Designing a minibinder against a Rhodococcus anti-sigma factor antagonist

The binder covers a patch of helices and loops on the target, an anti-sigma factor antagonist from Rhodococcus. Exposed phenylalanine, leucine and methionine side chains lie between acidic residues on one side and arginines on the other. The 65-residue minibinder meets this surface with two helices.

Target sequence: MSIDAVAAGFEVFEVTVTHVYDLTILSVSGELDLVTAPQLTESIDAVITEHTPAALIIDLTGVPFLASMGMTVLVRTCEYLGRSTRFAVVADGPRTSRPLTLMGLDDTFALYSDLGSAVAALAS

Starting binder: DKKEIKELFYDIKDAIDEFLEEAESFIEDIGGNDDEGKIIKRKIRENYFRLNSLLEIVMKIILKQ

Predicted structure:
């Protein structure tokens, strides 16, 4: 989180971690762009290193705008996890899920419109 | 003001998204599921990503002032 973003009147960016057994959920709020994408990367790295989850969900329902660098982070995360950790993204907004589907990234990683569906799919 | 500039930025992004969707739909309509059509779709998506990246950089410059 950047103090400069708060001082300039931008939305606060935050990543909240929830663990349910071997499933980890990263709930993201605020714009995901060039400035904030490194913070998401750091949170992902920390979760993988400290918890070694069997499944990881990145919940973008609190993100009003997903920039190109944010999409890059999601692709790199999917590639890094490979077959060792199940991976899904949750997004349902016009500036999050739509650019993901327009780029064809719903063919690259699982994309759900709501957290409940993602949890049901990955918790089994 | 910065709020109005951000709203215009989002409107521009929405218009670009609509253009991409229409372009890909057109490619599908003319039989774009063959190898040539897949190459064209990939190139369109690559240019869409580049355009968005440039617009995002420009917006950050404008909003910093």
């Amino acid at each position: 989180m950047s103090i400069d973003a708060v001082a300039a009147g931008f939305e606060v960016f935050e990543v909240t971690v929830t663990h349910v057994y071997d499933l980890t959920i990263l709930s993201v709020s605020g714009e995901l762009d060039l400035v904030t994408a490194p913070q998401l990367t750091e949170s992902i790295d920390a979760v993988i290193t400290e918890h070694t989850p069997a499944a990881l969900i990145i919940d973008l329902t609190g993100v009003p705008f997903l920039a190109s660098m944010g999409m890059t982070v999601l692709v790199r995360t999917c590639e890094y996890l490979g077959r060792s950790t199940r991976f899904a993204v949750v997004a349902d907004g016009p500036r999050t899920s739509r650019p993901l589907t327009l780029m064809g990234l719903d063919d690259t990683f699982a994309l759900y419109s709501d957290l409940g569906s993602a949890v049901a799919a990955l918790a089994s | 003001d910065k709020k109005e500039i951000k709203e215009l930025f989002y409107d521009i992004k929405d218009a670009i998204d609509e253009f991409l969707e229409e372009a890909e739909s057109f490619i599908e309509d003319i039989g774009g599921n063959d190898d040539e059509g897949k190459i064209i779709k990939r190139k369109i998506r690559e240019n869409y990503f580049r355009l968005n990246s440039l617009l995002e950089i420009v917006m950050k410059i404008i909003l910093k002032q």

All structures and binding effects described here are computed, and none has been measured. Each variant makes replacements in the parent, the best binder so far. They come in groups, so an outcome rarely belongs to one alone.

1. E56R and K60Y alter the second helix. E56 lies against target F65, A67 and S68, hydrogen bonding to the last, while K60 forms a salt bridge with target D33. The variant comes out behind in the prediction, and the parent stays. No reliable pose emerges, so the new contacts are unknown. Two bulky substitutes may disrupt both polar attachments.

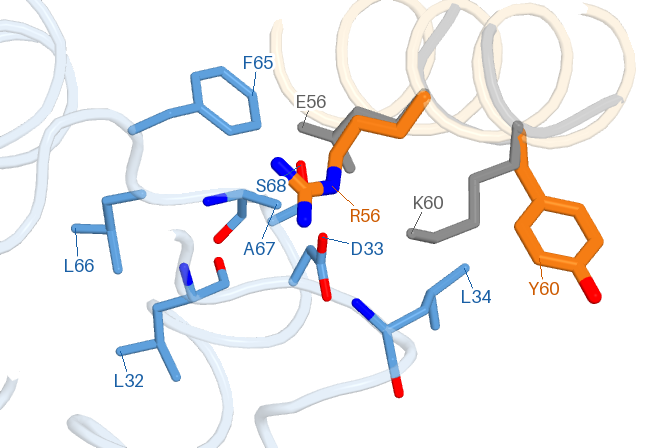
E56R and K60Y laid onto the parent's pose near target D33, F65 and S68, with old side chains gray, new ones orange and target residues blue. Here and below, any dashes link polar atoms that lie close in one sampled model; the text follows the consensus of the predictions, so the two can differ.

2. Y10D and D14R change the first helix, where Y10 hydrogen bonds to target E31 and rests on F65 and R95, and D14 pairs with that same arginine. In the prediction this pair falls behind and is dropped. Its placement is uncertain, but each replacement would bring like charges together, and the tyrosine ring is gone.

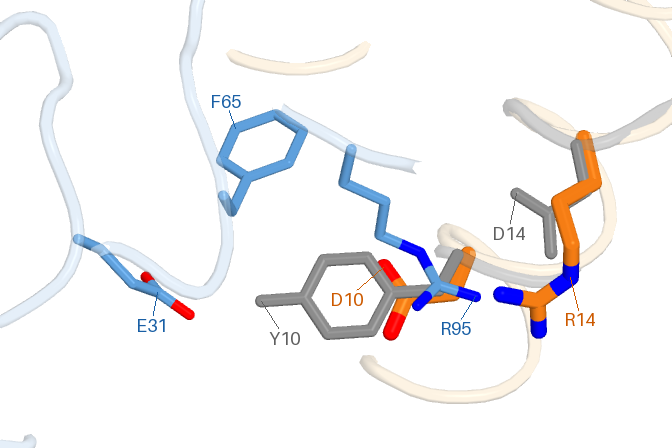
Y10D and D14R laid onto the parent's pose near target E31, F65 and R95.

3. D14A removes the acid facing target R95, and Y48R replaces a ring lying on target M103. The parent stays ahead in the prediction. The variant has no dependable pose, plausibly because it gives up both a salt bridge and hydrophobic cover.

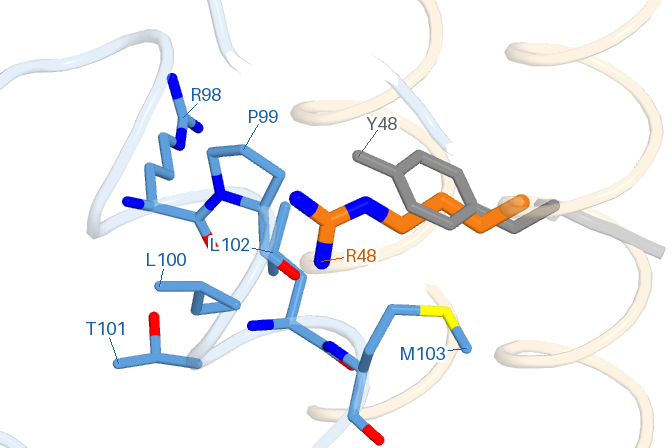
Y48R laid onto the parent's pose near target R98, L102 and M103.

4. E18D shortens a first-helix acid that only grazes target R98, and G37A changes a second-helix residue with no lasting target contact. The variant comes out ahead in the prediction and becomes the parent. D18 forms a salt bridge with R98, although binder F49 loses touch with target M71. The shorter acid may position its charge better, while A37, still off the interface, may steady the helix.

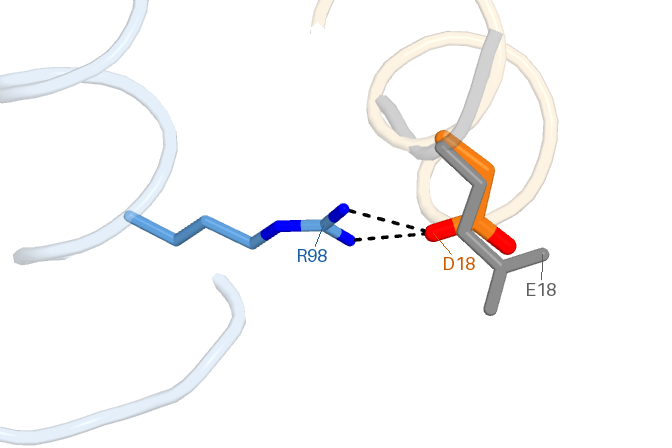
E18D beside target R98.

5. E56D shortens the acid touching target A67 and S68, and I57E changes its neighbor, which has no regular target contact. The prediction puts this variant ahead, and both replacements are kept. D56 retains the bond to the S68 backbone but loses the one to its side chain. Both new residues reach target L34, which may explain the gain.

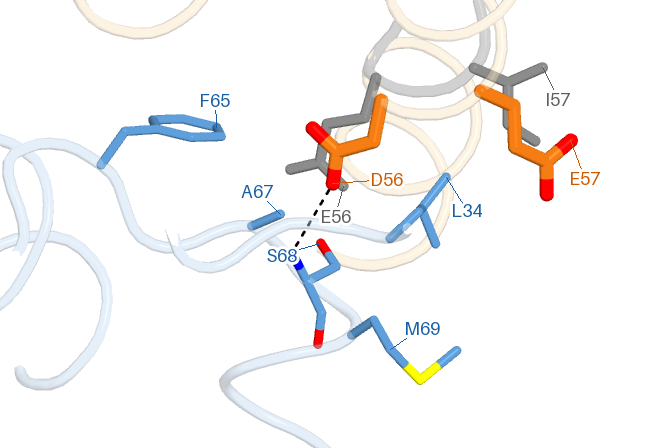
E56D and I57E near target L34, A67 and S68.

6. D17E lengthens a first-helix acid resting on target L102, while F49Y adds a hydroxyl to the second-helix ring against target S68 and M103. This variant comes out far behind in the prediction and is discarded. Yet E17 gains a salt bridge with target R98, and Y49 a hydrogen bond to target T72. Binder F9 leaves target F65, so fitting the larger side chains may disturb packing elsewhere.

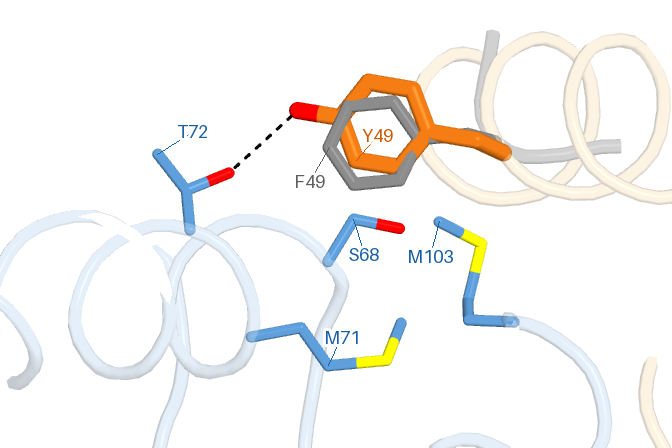
F49Y among target S68, M71, T72 and M103.

7. D11K reverses a first-helix charge that makes no sustained target contact, and E24Q neutralizes an acid brushing target L102. Together they come out ahead in the prediction, giving a new parent. K11 remains off the interface, while Q24 hydrogen bonds to the L102 backbone. An amide can donate to a backbone carbonyl, as a carboxylate cannot, which is a likely advantage.

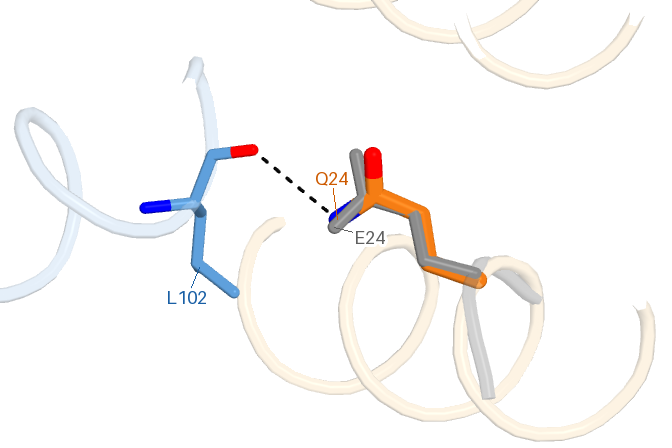
E24Q beside target L102.

8. K13Y and K60Q replace lysines that now rest on target F65 and L34, respectively. The variant moves ahead in the prediction, and both carry forward. Each new residue keeps its partner, while binder K6, D17 and M59 add packing against target E31, R98 and F65 in turn. Tyrosine probably gives F65 a broader surface to lie against than lysine does.

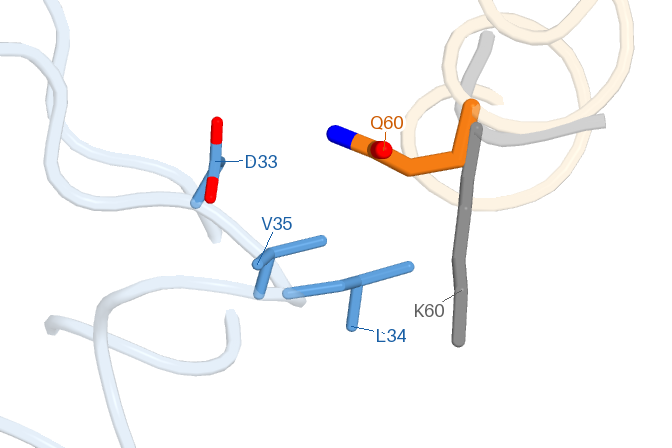
K60Q near target D33, L34 and V35.

9. R45K changes a second-helix arginine that hydrogen bonds to the target's L102 backbone and lies on M103. Q60K returns lysine to the position touching target L34. The result is behind in the prediction, so the parent stands. Both lysines keep the packing, but K45 loses the backbone bond, suggesting that positive charge alone cannot substitute for arginine's reach and shape.

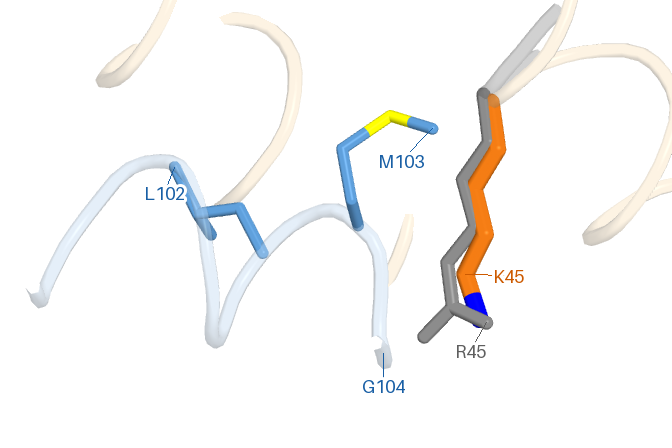
R45K near target L102, M103 and G104.

10. R45F puts a ring in place of that arginine, and D56S shrinks the acid that touches target L34 and A67 and bonds to the S68 backbone. The prediction leaves this pair far behind, and neither is kept. F45 still covers target M103, but S56 makes only glancing contacts. Losing the backbone bonds of both residues probably outweighs a new one from binder N52 to target S68.

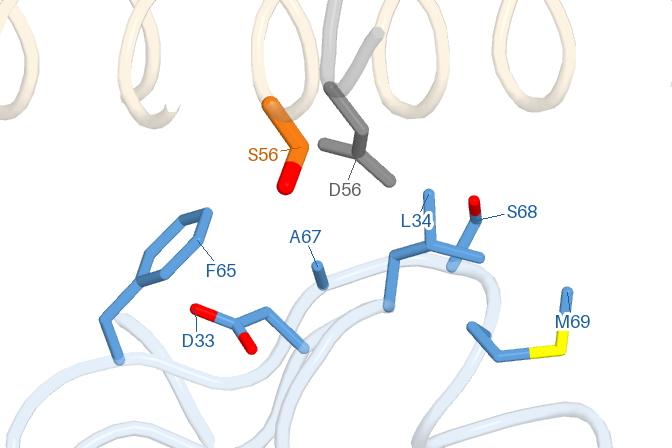
D56S near target D33, L34, A67 and S68.

11. D17E lengthens the acid now resting on target R98 and L102, and S53A removes a second-helix hydroxyl with only a light touch on target S68. The variant comes out behind in the prediction and is set aside. E17 again forms a salt bridge with R98, A53 still grazes S68, and binder K6 loses packing on target E31. These small changes do not clearly explain the setback.

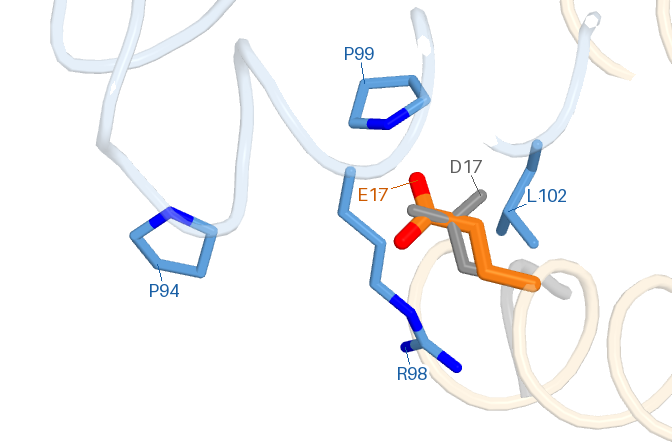
D17E near target R98, P99 and L102.

12. D17N, R45W, F49Y and E57L arrive together. On the target, D17 touches R98 and L102, R45 holds L102 and M103, F49 meets S68, M71 and M103, and E57 skims L34. The parent remains far ahead in the prediction. N17 keeps its contacts, W45 keeps the backbone bond and adds target G104, and L57 settles on L34. Y49 again bonds to target T72, this time abandoning both methionines. Its presence in two large setbacks suggests that the hydroxyl suits this greasy site poorly, though neither variant isolates it.

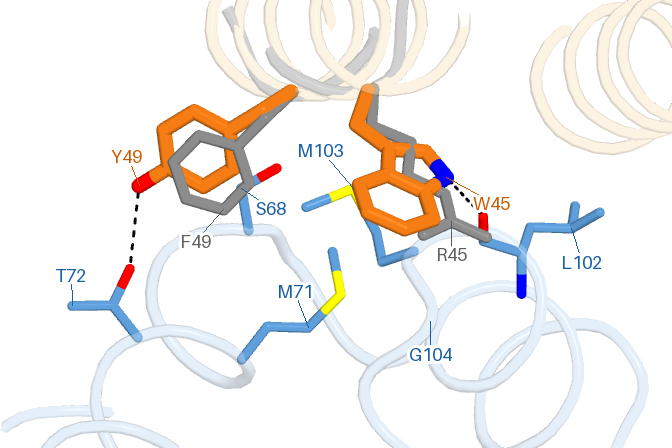
F49Y and R45W near target M71, T72, L102 and M103.

13. E21Q neutralizes a first-helix acid that pairs with target R98 and touches L102, while E57L replaces the acid skimming target L34. This variant comes out about level in the prediction, and the parent is retained. Q21 trades the salt bridge for a hydrogen bond, and L57 packs against L34. Either both positions are tolerant or their effects cancel.

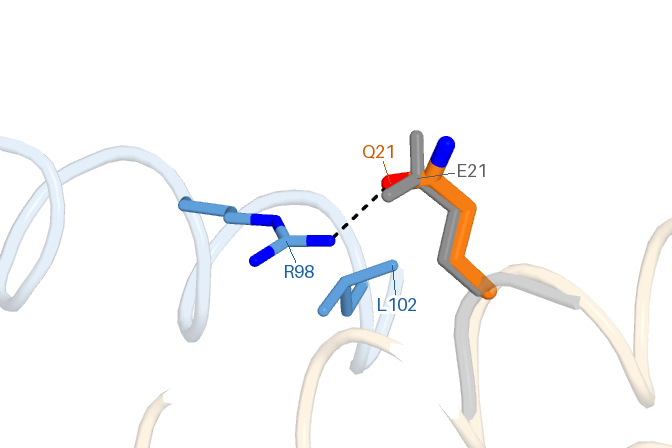
E21Q beside target R98 and L102.

14. D1S, K6R, I44L and M59R span the binder. D1 and I44 have no persistent target contacts, K6 pairs with target E31, and M59 rests on target F65. The set comes out ahead in the prediction and becomes the parent. S1 and L44 stay off the interface, and R6 keeps the salt bridge. R59 still touches F65 and also pairs with target E31 and D33, the likeliest source of the gain. Binder N52 picks up a bond to the target's S68 backbone as D56 loses its own and sits near the like-charged D33.

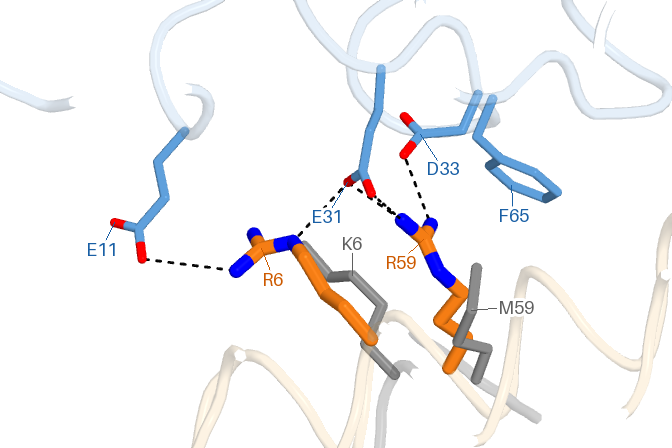
M59R and K6R near target E11, E31, D33 and F65.

15. Y10H changes the ring that bonds to target E31 and lies on F65 and R95, while S53P replaces a serine now hydrogen bonded to target S68. In the prediction the variant lands far behind, leaving the parent in place. H10 retains only R95, and P53 touches S68 without bonding. Histidine may be too short to span the site, and proline probably distorts the second helix.

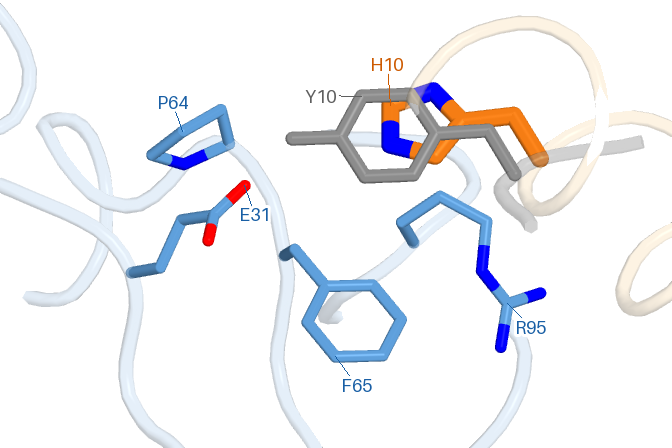
Y10H near target E31, F65 and R95.

16. D14L and D18N remove the acids paired with target R95 and R98. R45L replaces the arginine holding target L102 and M103, and E57D shortens the acid grazing target L34. This combination comes out far behind in the prediction and is dropped. No trustworthy pose is found, perhaps because several polar anchors disappear at once.

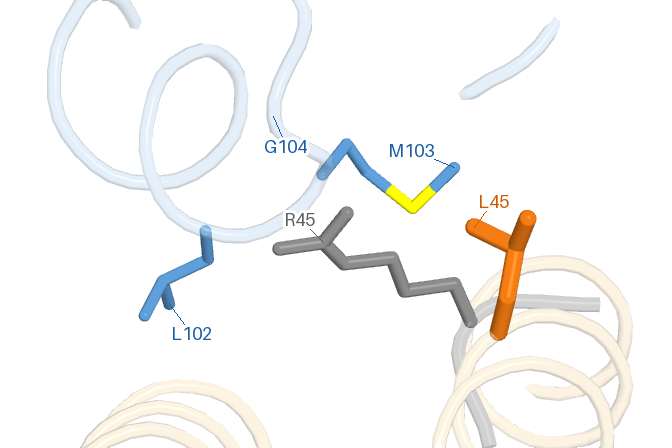
R45L laid onto the parent's pose near target L102, M103 and G104.

17. D14E and D18P alter the same two partners of target R95 and R98. The prediction places the variant far behind, so the parent stays. E14 preserves its salt bridge, but P18 loses contact, and binder D56 stops packing on target L34. Proline is the stronger suspect, since it removes a charge pair and a backbone hydrogen-bond donor within the first helix.

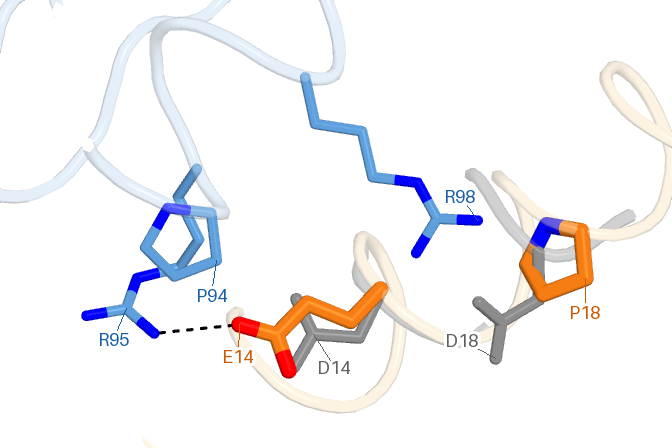
D14E and D18P near target R95 and R98.

18. D14G strips away the side chain paired with target R95, and L20R changes a first-helix leucine resting on target L102. The pair finishes far behind in the prediction and is not kept. G14 makes only faint contacts, and binder D17 takes over the R95 salt bridge. R20 bonds to the L102 backbone, but binder Q24 and R45 lose their bonds there, as does binder Y10 to target E31. Arginine may displace existing donors while glycine loosens the helix.

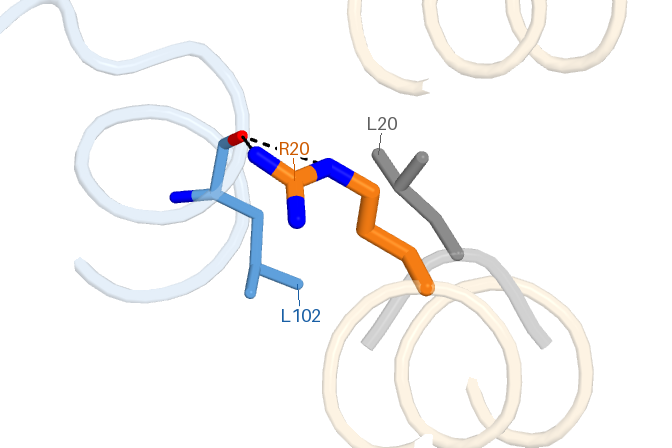
L20R beside target L102.

The best design overall is variant 14, which comes out far ahead of the start in the prediction and has a confidently modelled interface. It carries D1S, K6R, D11K, K13Y, E18D, E24Q, G37A, I44L, E56D, I57E, M59R and K60Q.

Final binder: SKKEIRELFYKIYDAIDDFLEEAQSFIEDIGGNDDEAKIIKRKLRENYFRLNSLLDEVRQIILKQ

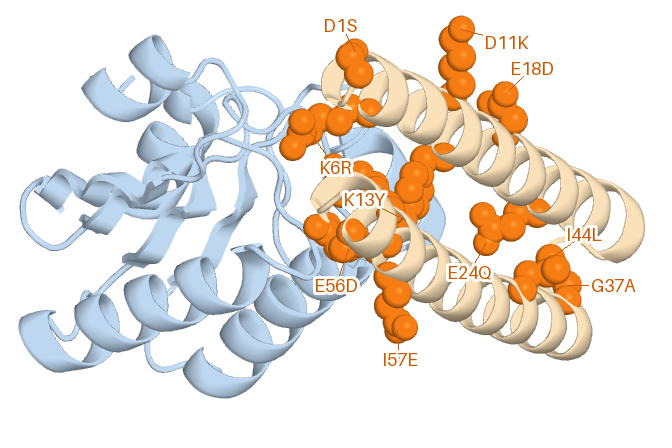
The final complex, with the target pale blue, the binder pale orange and side chains that differ from the start as orange spheres.

The predictions favor a binder that covers the target's hydrophobic residues and matches the charges beside them. Binder Y10 and Y13 lie on target F65, binder L20 on target L102, and binder Y48 and F49 on target M103. Arginines at binder positions 6 and 59 suit the target's acidic E31 and D33 edge. Aspartates at binder positions 14 and 18 suit target R95 and R98, while position 21 appears to accept an acid or an amide.

Polar groups complete the predicted fit. Binder Q24 and R45 bond to the target's L102 backbone, binder N52 and S53 engage target S68, and binder D56 and Q60 meet the target loop around L34.

The predictions argue against prolines within the helices, like charges facing the target's arginines, and a hydroxyl on binder F49. Every variant replacing binder Y10, D14, D17 or R45 falls behind, though always with other changes present. An added hydrogen bond or salt bridge is no guarantee of better predicted binding, especially when existing contacts are lost.